A tryptophan on a strand, surrounded by loops rich in proline and charged residues, marked the site studied on the target, a bacterial phospholipid-binding protein. The binder was a helical minibinder of 86 residues.

Target sequence: MRPPLWNTGSCPRNPFERYAPVWLILAMLSIPFLAHTTTVPLGGKIVKFELTSTAFRAGEMIPSKYTCDGPDVSPPLAWTGVPQGTQSLALIVDDPDAPRGTWVHWVLYDIPAQESSLPEAVPPDPQLKNGARNGKNDFQRLGYGGPCPPSGTHRYFFKLYALDKKLGLPSGATKAEVLKAMEGHILGQAELMGTYKRR

Starting binder sequence: SELQEEMERILKEIEREYEEVKDRSSEFDRSQMNDILKFARSLAKKLRELGDDPEYDEEREALEFKMQMLLYFGQKLMKEMKARLQ

Co-folded model of the target and the binder:
């Protein structure tokens, strides 16, 4: 049994605790994704369009509950500052760190403009109770498929778009079809990034 | 390669299990599993055609990634389908 060389002066309860400061600094430096946040005046106040999760903070590791190493359900999401004139929202979740391109994990559109959150474990039904529709992800399924990187740490981007119309696409639309339908209709965009690494 | 052999073994196991349950499964479950298996078979064929030629290492890596993802979700869907039948 080998004692840690540095253990006598510090007592790391979590061996990753020492790396958190560097990791957090890099995540803060990576917040150029906040440049996608749209600020919209509302009654003399500036209201920023923001997307968050109670399950993880921006730049943090996504809990295994929402990944292939757990139940693989969608994380809870919440947003504020939806732009004036929004008629629907669309959500695209993808991984740009996949070999030779982006891997799409979730496509959800026609989210009602009055919604301000999604619960965890959104069902993969073609149409949700609120009228939103699931599209086809790159796993060839409707709904959410969680992080499952075969190696390394991958970034997962939850991108929320505020749109001046409902898209009206049938259920099962791909990311490409949703992007095409959104052209010229985006009033604002919010983004939340989480990471994941399998052991 | 060992990875490709393992992935083909997993694909065949999913196919075998699917034959046991597909007639008792919902149309929705069959539609999704049929799509997954069709795509995975296509990737397996492409991977065999690329062989070990280093010129195609990047393309091989991408196809292996896609097949691993499809097989993961194929296994997950199979588990769910069996659970719904029991």
């Amino acid at each position: 049994m080998r004692p840690p060389l540095w253990n006598t002066g510090s007592c790391p309860r979590n061996p990753f605790e020492r790396y958190a400061p560097v990791w957090l600094i890099l995540a803060m430096l990576s917040i150029p994704f906040l440049a996608h946040t749209t600020t919209v005046p509302l009654g003399g106040k500036i209201v920023k369009f923001e997307l968050t999760s109670t399950a993880f903070r921006a730049g943090e590791m996504i809990p295994s509950k929402y990944t292939c190493d757990g139940p693989d359900v969608s994380p809870p999401l919440a947003w504020t500052g939806v732009p004036q004139g929004t008629q629907s929202l669309a959500l695209i979740v993808d991984d740009p760190d996949a070999p030779r391109g982006t891997w799409v994990h979730w496509v959800l559109y026609d989210i009602p403009a009055q919604e301000s959150s999604l619960p965890e474990a959104v069902p993969p039904d073609p149409q949700l109770k609120n009228g939103a529709r699931n599209g086809k992800n790159d796993f060839q399924r409707l709904g959410y498929g969680g992080p499952c990187p075969p190696s390394g740490t991958h970034r997962y981007f939850f991108k929320l778009y505020a749109l001046d119309k409902k898209l009206g696409l049938p259920s099962g639309a791909t990311k490409a079809e949703v992007l095409k339908a959104m052209e010229g209709h985006i009033l604002g965009q919010a983004e939340l990034m989480g990471t994941y690494k399998r052991r | 390669s060992e990875l490709q052999e393992e992935m083909e073994r997993i694909l065949k196991e999913i196919e075998r299990e699917y034959e046991e349950v597909k007639d008792r499964s919902s149309e929705f479950d069959r539609s999704q599993m049929n799509d997954i298996l069709k795509f995975a078979r296509s990737l397996a064929k492409k991977l065999r055609e690329l062989g070990d030629d280093p010129e195609y290492d990047e393309e091989r890596e991408a196809l292996e990634f896609k097949m691993q993802m499809l097989l993961y979700f194929g296994q997950k869907l199979m588990k769910e389908m069996k659970a719904r039948l029991q």

All structures and changes in binding were predicted computationally, and none was measured experimentally.

In the starting complex, binder helix 3 ran from target P99 and R100, across W103 and F139, to D72 and R141. Helix 2 met target K136 and Q140 through L142. Each mutant was built on and compared with the template, the best design up to that point.

## Mutant 1: F39->V

F39->V increased predicted affinity. On helix 2, both the phenylalanine and the valine rested against target Q140. A compact side chain apparently sufficed beside this polar loop residue, although the unchanged contact did not explain the gain. The mutant became the template.

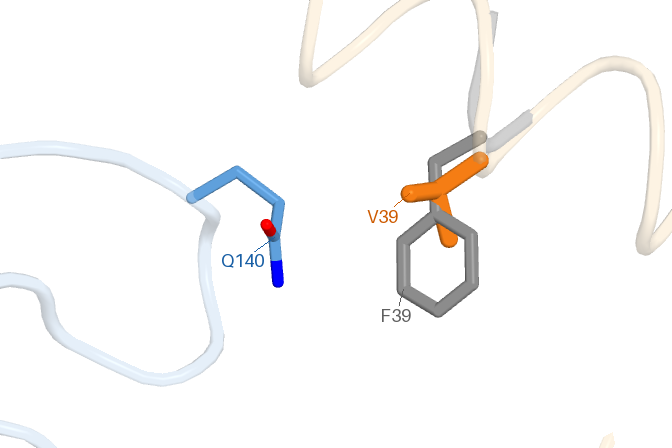
F39->V beside target Q140, with the old side chain in gray, the new one in orange and the target in blue. Each close-up shows one of several predicted models, with close polar atoms joined by dashes; the text follows the consensus of the predictions, so the two can differ.

## Mutant 2: A62->M

The A62->M mutant scored below the template and was set aside. The helix 3 alanine had fitted against target P99 and R100, whereas methionine touched only R100. Binder Y72 traded its hydrogen bond to target D72 for one to the C68 backbone, while binder I36 and F73 gained contacts with target R141 and D72, respectively. The longer side chain may have altered how the helix was seated.

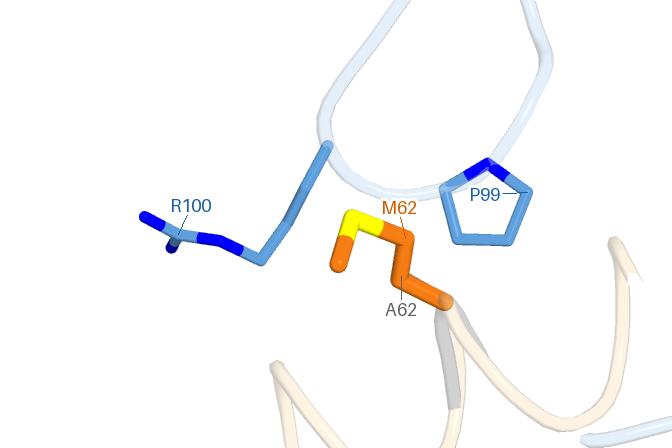
A62->M near target P99 and R100, with the old binder superimposed on the new pose.

## Mutant 3: Q32->Y and V39->L

Together, Q32->Y and V39->L sharply decreased predicted affinity. On helix 2, Q32 had lain against target R141 and hydrogen-bonded to the L142 backbone, while V39 met target Q140. The mutant could not be placed reliably. Tyrosine probably could not reproduce the amide's hydrogen bond, but its effect was not separated from that of leucine.

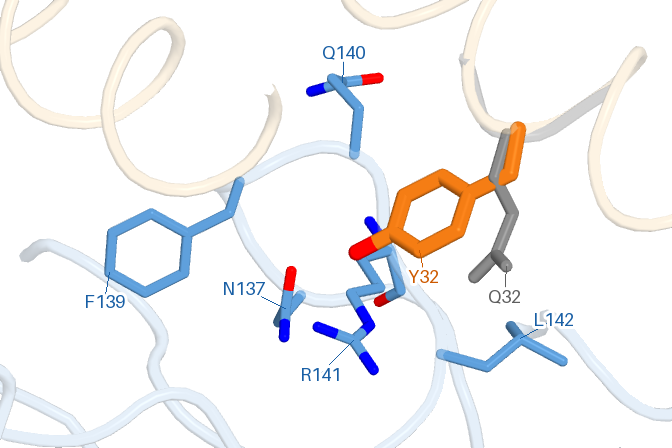
Q32->Y near target Q140, R141 and L142, with the mutant superimposed on the template's pose.

## Mutant 4: D35->H

D35->H was predicted to be very harmful. The helix 2 aspartate had formed a salt bridge with target K136, and no dependable binding mode emerged with histidine. Because histidine is mostly uncharged at neutral pH, loss of the charge pair was a likely cause.

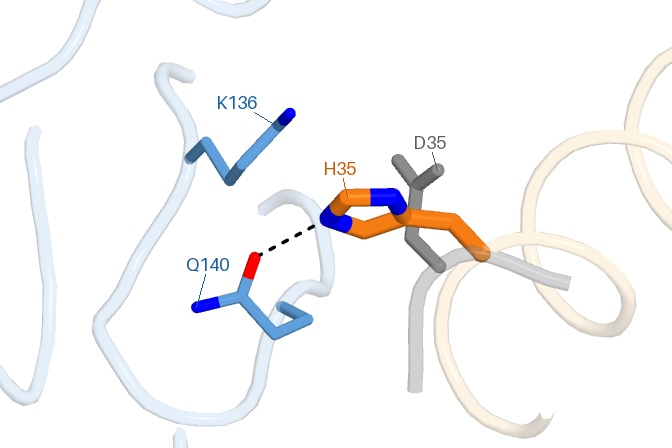
D35->H with target K136 and Q140.

## Mutant 5: Y72->M and E80->D

The mutant carrying Y72->M and E80->D ranked far lower than the template. On helix 3, Y72 had covered target C68 and C148 and hydrogen-bonded to D72, while binder E80 formed a salt bridge with target R141. The new arrangement was uncertain. Methionine lacks the ring and hydroxyl, and aspartate has a shorter reach, so either mutation could have contributed.

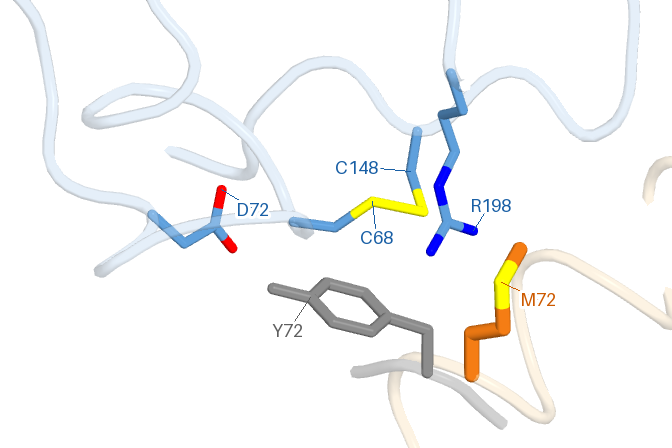
Y72->M among target C68, D72, C148 and R198.

## Mutant 6: F28->L

With F28->L, predicted affinity increased greatly. Leucine kept the helix 2 contacts that phenylalanine had made with target P126 and L142, while binder L70 lost a contact with target Q140. A smaller aliphatic side chain may have suited this nonpolar patch better, but the contacts did not account for so large a gain. The new template carried L28 and V39.

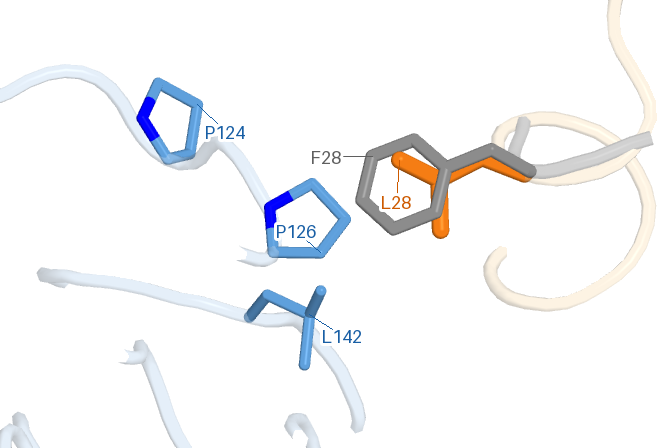
F28->L beside target P124, P126 and L142.

## Mutant 7: E59->F and F65->P

Combining E59->F with F65->P gave a mutant that scored far below the template. Binder E59 had only grazed target R100, but F65 had nestled among target A98, P99, W103 and P150. No reliable complex was obtained. Proline would remove that ring and probably distort helix 3, making it the likelier cause, though it was not tested alone.

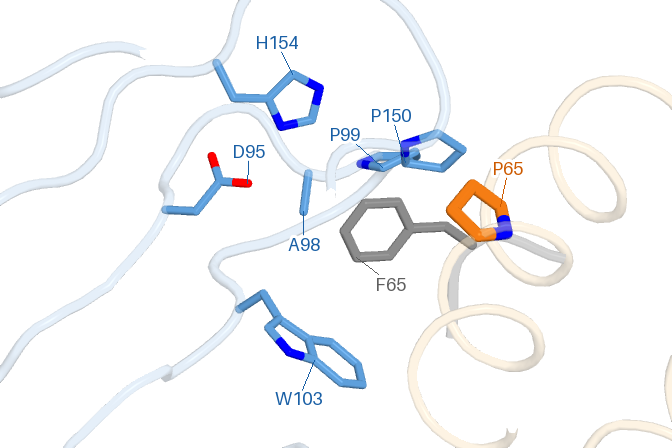
F65->P near target A98, P99, W103 and P150, with the mutant overlaid on the template's pose.

## Mutant 8: V39->M and E80->A

Predicted affinity decreased steeply with V39->M and E80->A. Binder V39 had touched target Q140, and E80 had paired with target R141, but the mutant's contacts could not be assigned. Alanine cannot form a salt bridge, and methionine restored bulk where valine had outranked phenylalanine. Either or both may have mattered.

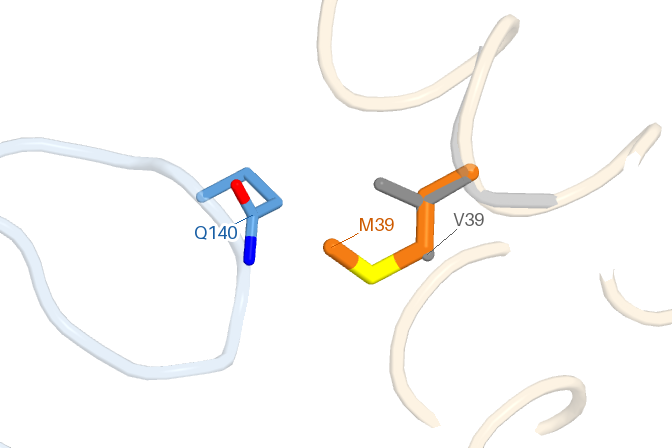
V39->M beside target Q140, with the mutant overlaid on the template's pose.

## Mutant 9: A62->Y and F65->V

The pair A62->Y and F65->V was predicted to be strongly harmful. One helical turn apart, the small A62 and large F65 had shared target P99, with F65 also reaching target W103 and P150. The mutant had no well-defined placement. Reversing the size pattern plausibly crowded the P99 loop while leaving the tryptophan less covered.

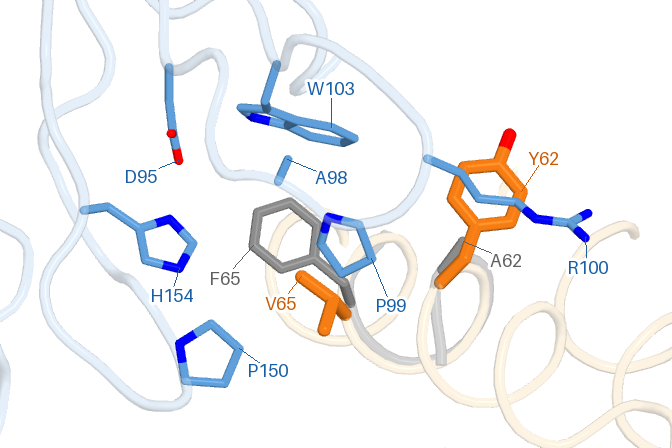
A62->Y and F65->V near target P99, R100, W103 and P150, with the mutant superimposed on the template's pose.

## Mutant 10: Q32->V and L71->V

With Q32->V and L71->V, the design ranked much lower. Binder Q32 had engaged target R141 and the L142 backbone, whereas L71 on helix 3 had no persistent target contact. The mutant's docking was unresolved. A valine side chain could not replace the glutamine's hydrogen bond, and valine at position 71 may also have weakened the helix.

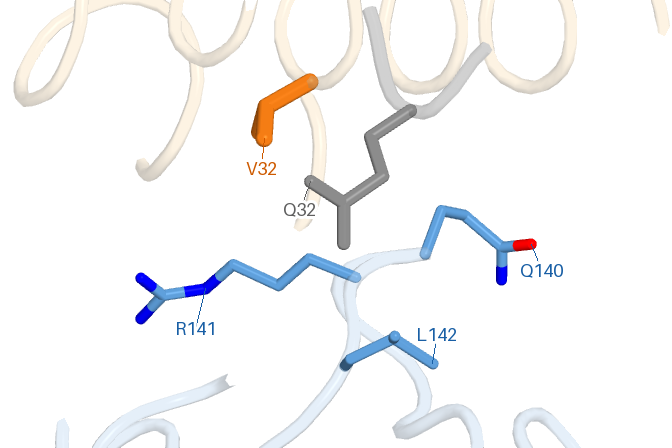
Q32->V with target Q140, R141 and L142.

## Mutant 11: Y72->E

Y72->E greatly decreased predicted affinity. Glutamate still touched target C148 and formed a new salt bridge with R198, but gave up the tyrosine's contact with target C68 and hydrogen bond to D72. The binder shifted, separating its L28 from target P126, Q32 from the target L142 backbone, and F73 from target G145. The added charge pair apparently could not offset losses across both helices.

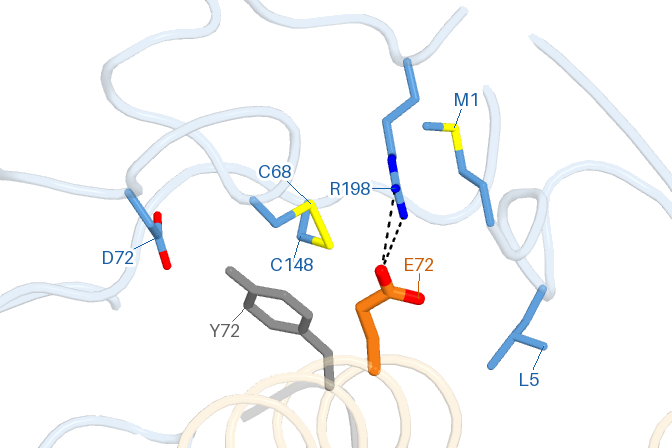
Y72->E among target C68, D72, C148 and R198.

## Mutant 12: M67->V

The M67->V mutant scored far below the template. Neither side chain made lasting contact with the target, although nearby binder M69 lost its contact with target P150. The contacts explained little of the decrease. Valine, which branches close to the backbone and is less favorable in helices, may have disturbed helix 3 or the binder's internal packing.

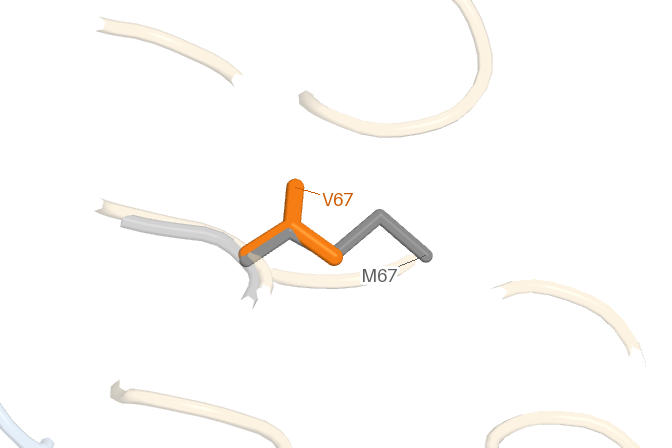
M67->V with the old binder superimposed on the new pose and no target residue close enough to draw.

## Mutant 13: E80->R

E80->R was predicted to be highly harmful. It replaced the acidic partner of target R141 with another positive charge, and the binder no longer docked convincingly. Attraction had probably given way to repulsion. This mutation isolated position 80 and supported a role for its salt bridge in mutants 5 and 8.

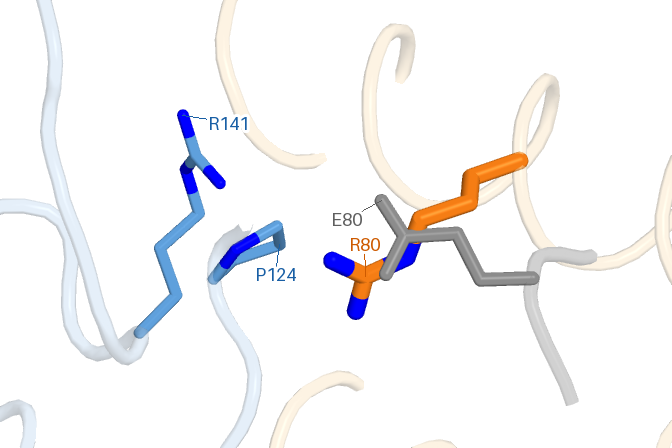
E80->R near target P124 and R141.

## Mutant 14: F73->I and E80->I

Introducing F73->I and E80->I caused a large decrease in predicted affinity. On helix 3, F73 had lain against target F139 and G145, and E80 had paired with target R141. The new interface was too uncertain to describe. Loss of the acid fitted the earlier results at position 80, leaving the effect of F73->I unknown.

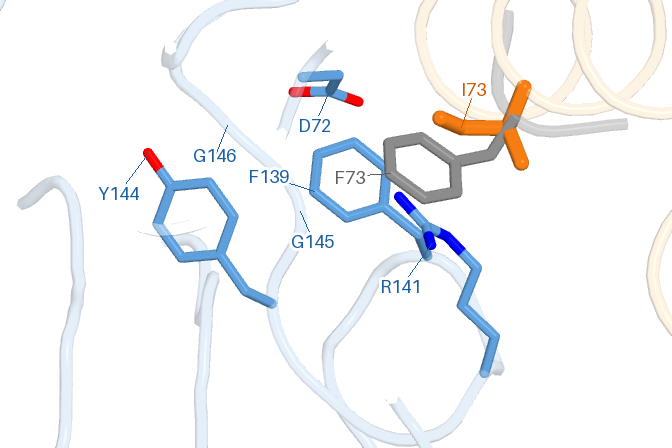
F73->I among target D72, F139, R141 and G145.

## Mutant 15: K66->F

The K66->F mutant ranked far lower than the template. The helix 3 lysine had leaned on target W103, and phenylalanine yielded no trustworthy complex. Lysine can lay its flexible chain along an aromatic ring while keeping its charge in water, a fit that a rigid ring may have been unable to match.

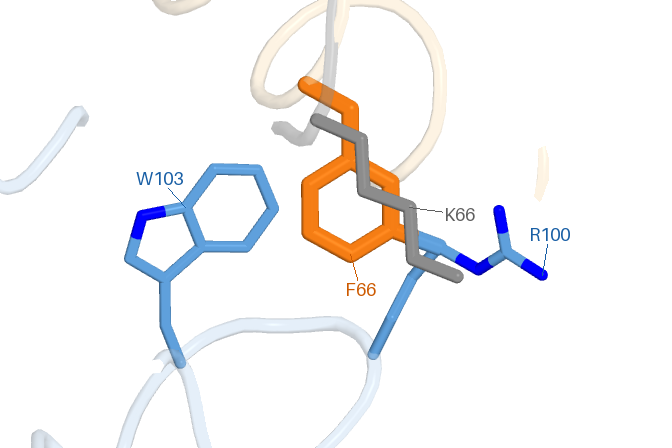
K66->F beside target R100 and W103.

## Mutant 16: V39->E and Q68->D

V39->E and Q68->D were jointly predicted to be very harmful. Binder V39 had contacted target Q140, and Q68 on helix 3 had contacted target P150. The mutant's position on the target was unclear. Both mutations put acids against uncharged partners, where partial burial may have been costly, but their contributions could not be separated.

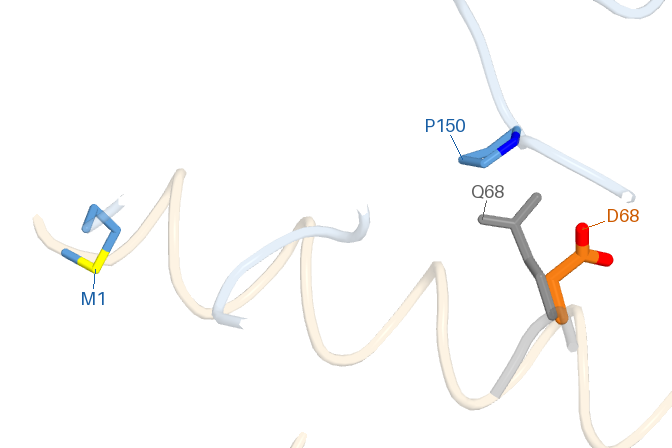
Q68->D with target M1 and P150.

## Mutant 17: A62->V and L70->V

A design with A62->V and L70->V scored far below the template. Binder A62 had sat against target P99 and R100, and L70 against target F139. No reliable new contacts could be read. Crowding at position 62 would agree with the methionine and tyrosine mutants, although a shorter residue 70 or a less stable helix could also have contributed.

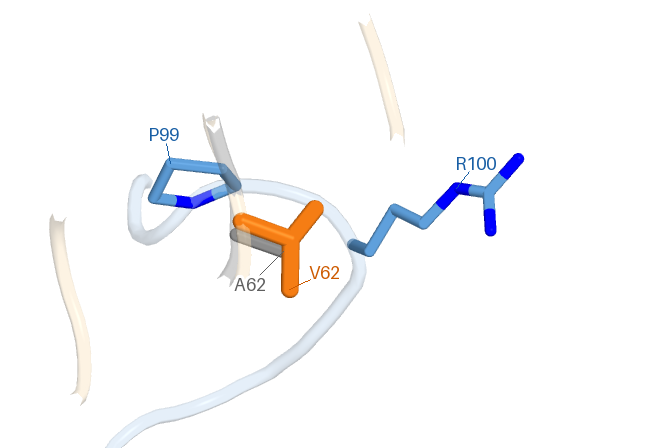
A62->V beside target P99 and R100, with the mutant overlaid on the template's pose.

## Mutant 18: L50->I and F73->S

L50->I and F73->S together greatly increased predicted affinity, and both were kept. Position 50 on helix 2 had no consistent target contact before or after. Serine 73 gave up the ring's contact with target G145 but stayed against F139 and hydrogen-bonded to its backbone. Binder L70 moved from target F139 to W103 and Q140. Binder K76 gained a salt bridge with target D72 and no longer lay close to the like-charged R141. The smaller serine plausibly allowed this rearrangement, though a contribution from L50->I could not be excluded.

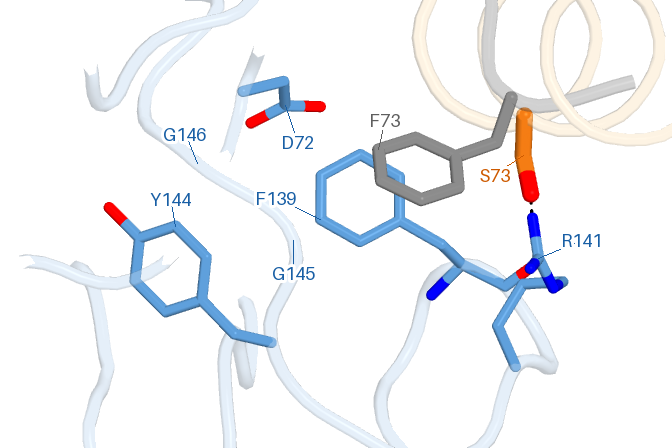
F73->S among target D72, F139, R141 and G145.

## Final design and preferences of the site

Mutant 18 was the best design overall. It carried F28->L, V39 in place of F39, L50->I and F73->S, and it ranked far higher than the starting binder.

Final binder sequence: SELQEEMERILKEIEREYEEVKDRSSELDRSQMNDILKVARSLAKKLREIGDDPEYDEEREALEFKMQMLLYSGQKLMKEMKARLQ

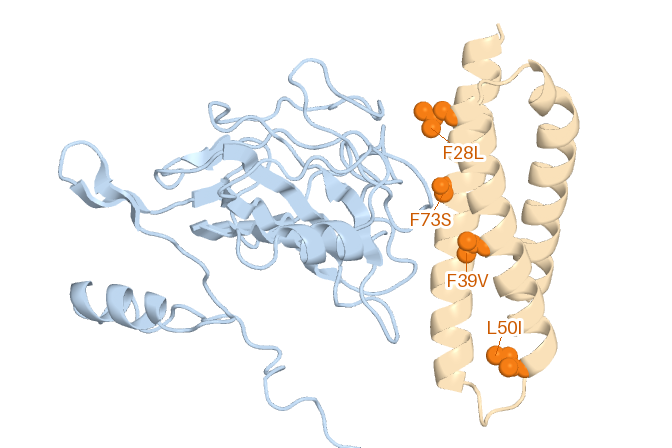
The final complex, with the target in pale blue, the binder in pale orange and the side chains that differ from the start as orange spheres.

On binder helix 3, the predictions favored a small A62 against target P99 and R100, a flexible K66 on target W103, and a tyrosine at 72 to cover target C68 and C148 and hydrogen-bond to D72. Binder F65 and M69 supplied nonpolar packing around target W103 and P150, although neither was varied alone. The best design also placed a small polar residue at 73 against the target F139 backbone.

On helix 2, they favored aliphatic L28 and V39 over phenylalanine, and retained Q32 as a hydrogen-bond partner for the target L142 backbone. Acids were preferred at binder 35 and 80, opposite target K136 and R141. Untested binder residues E58 and K76 added salt bridges with target R100 and D72.

The predictions argued against enlarging binder residue 62, removing the acid at 35 or 80, and placing phenylalanine at 66 or glutamate at 72. Every mutant that introduced proline or valine into helix 3 also ranked far lower, even when the mutated residue had no lasting contact with the target.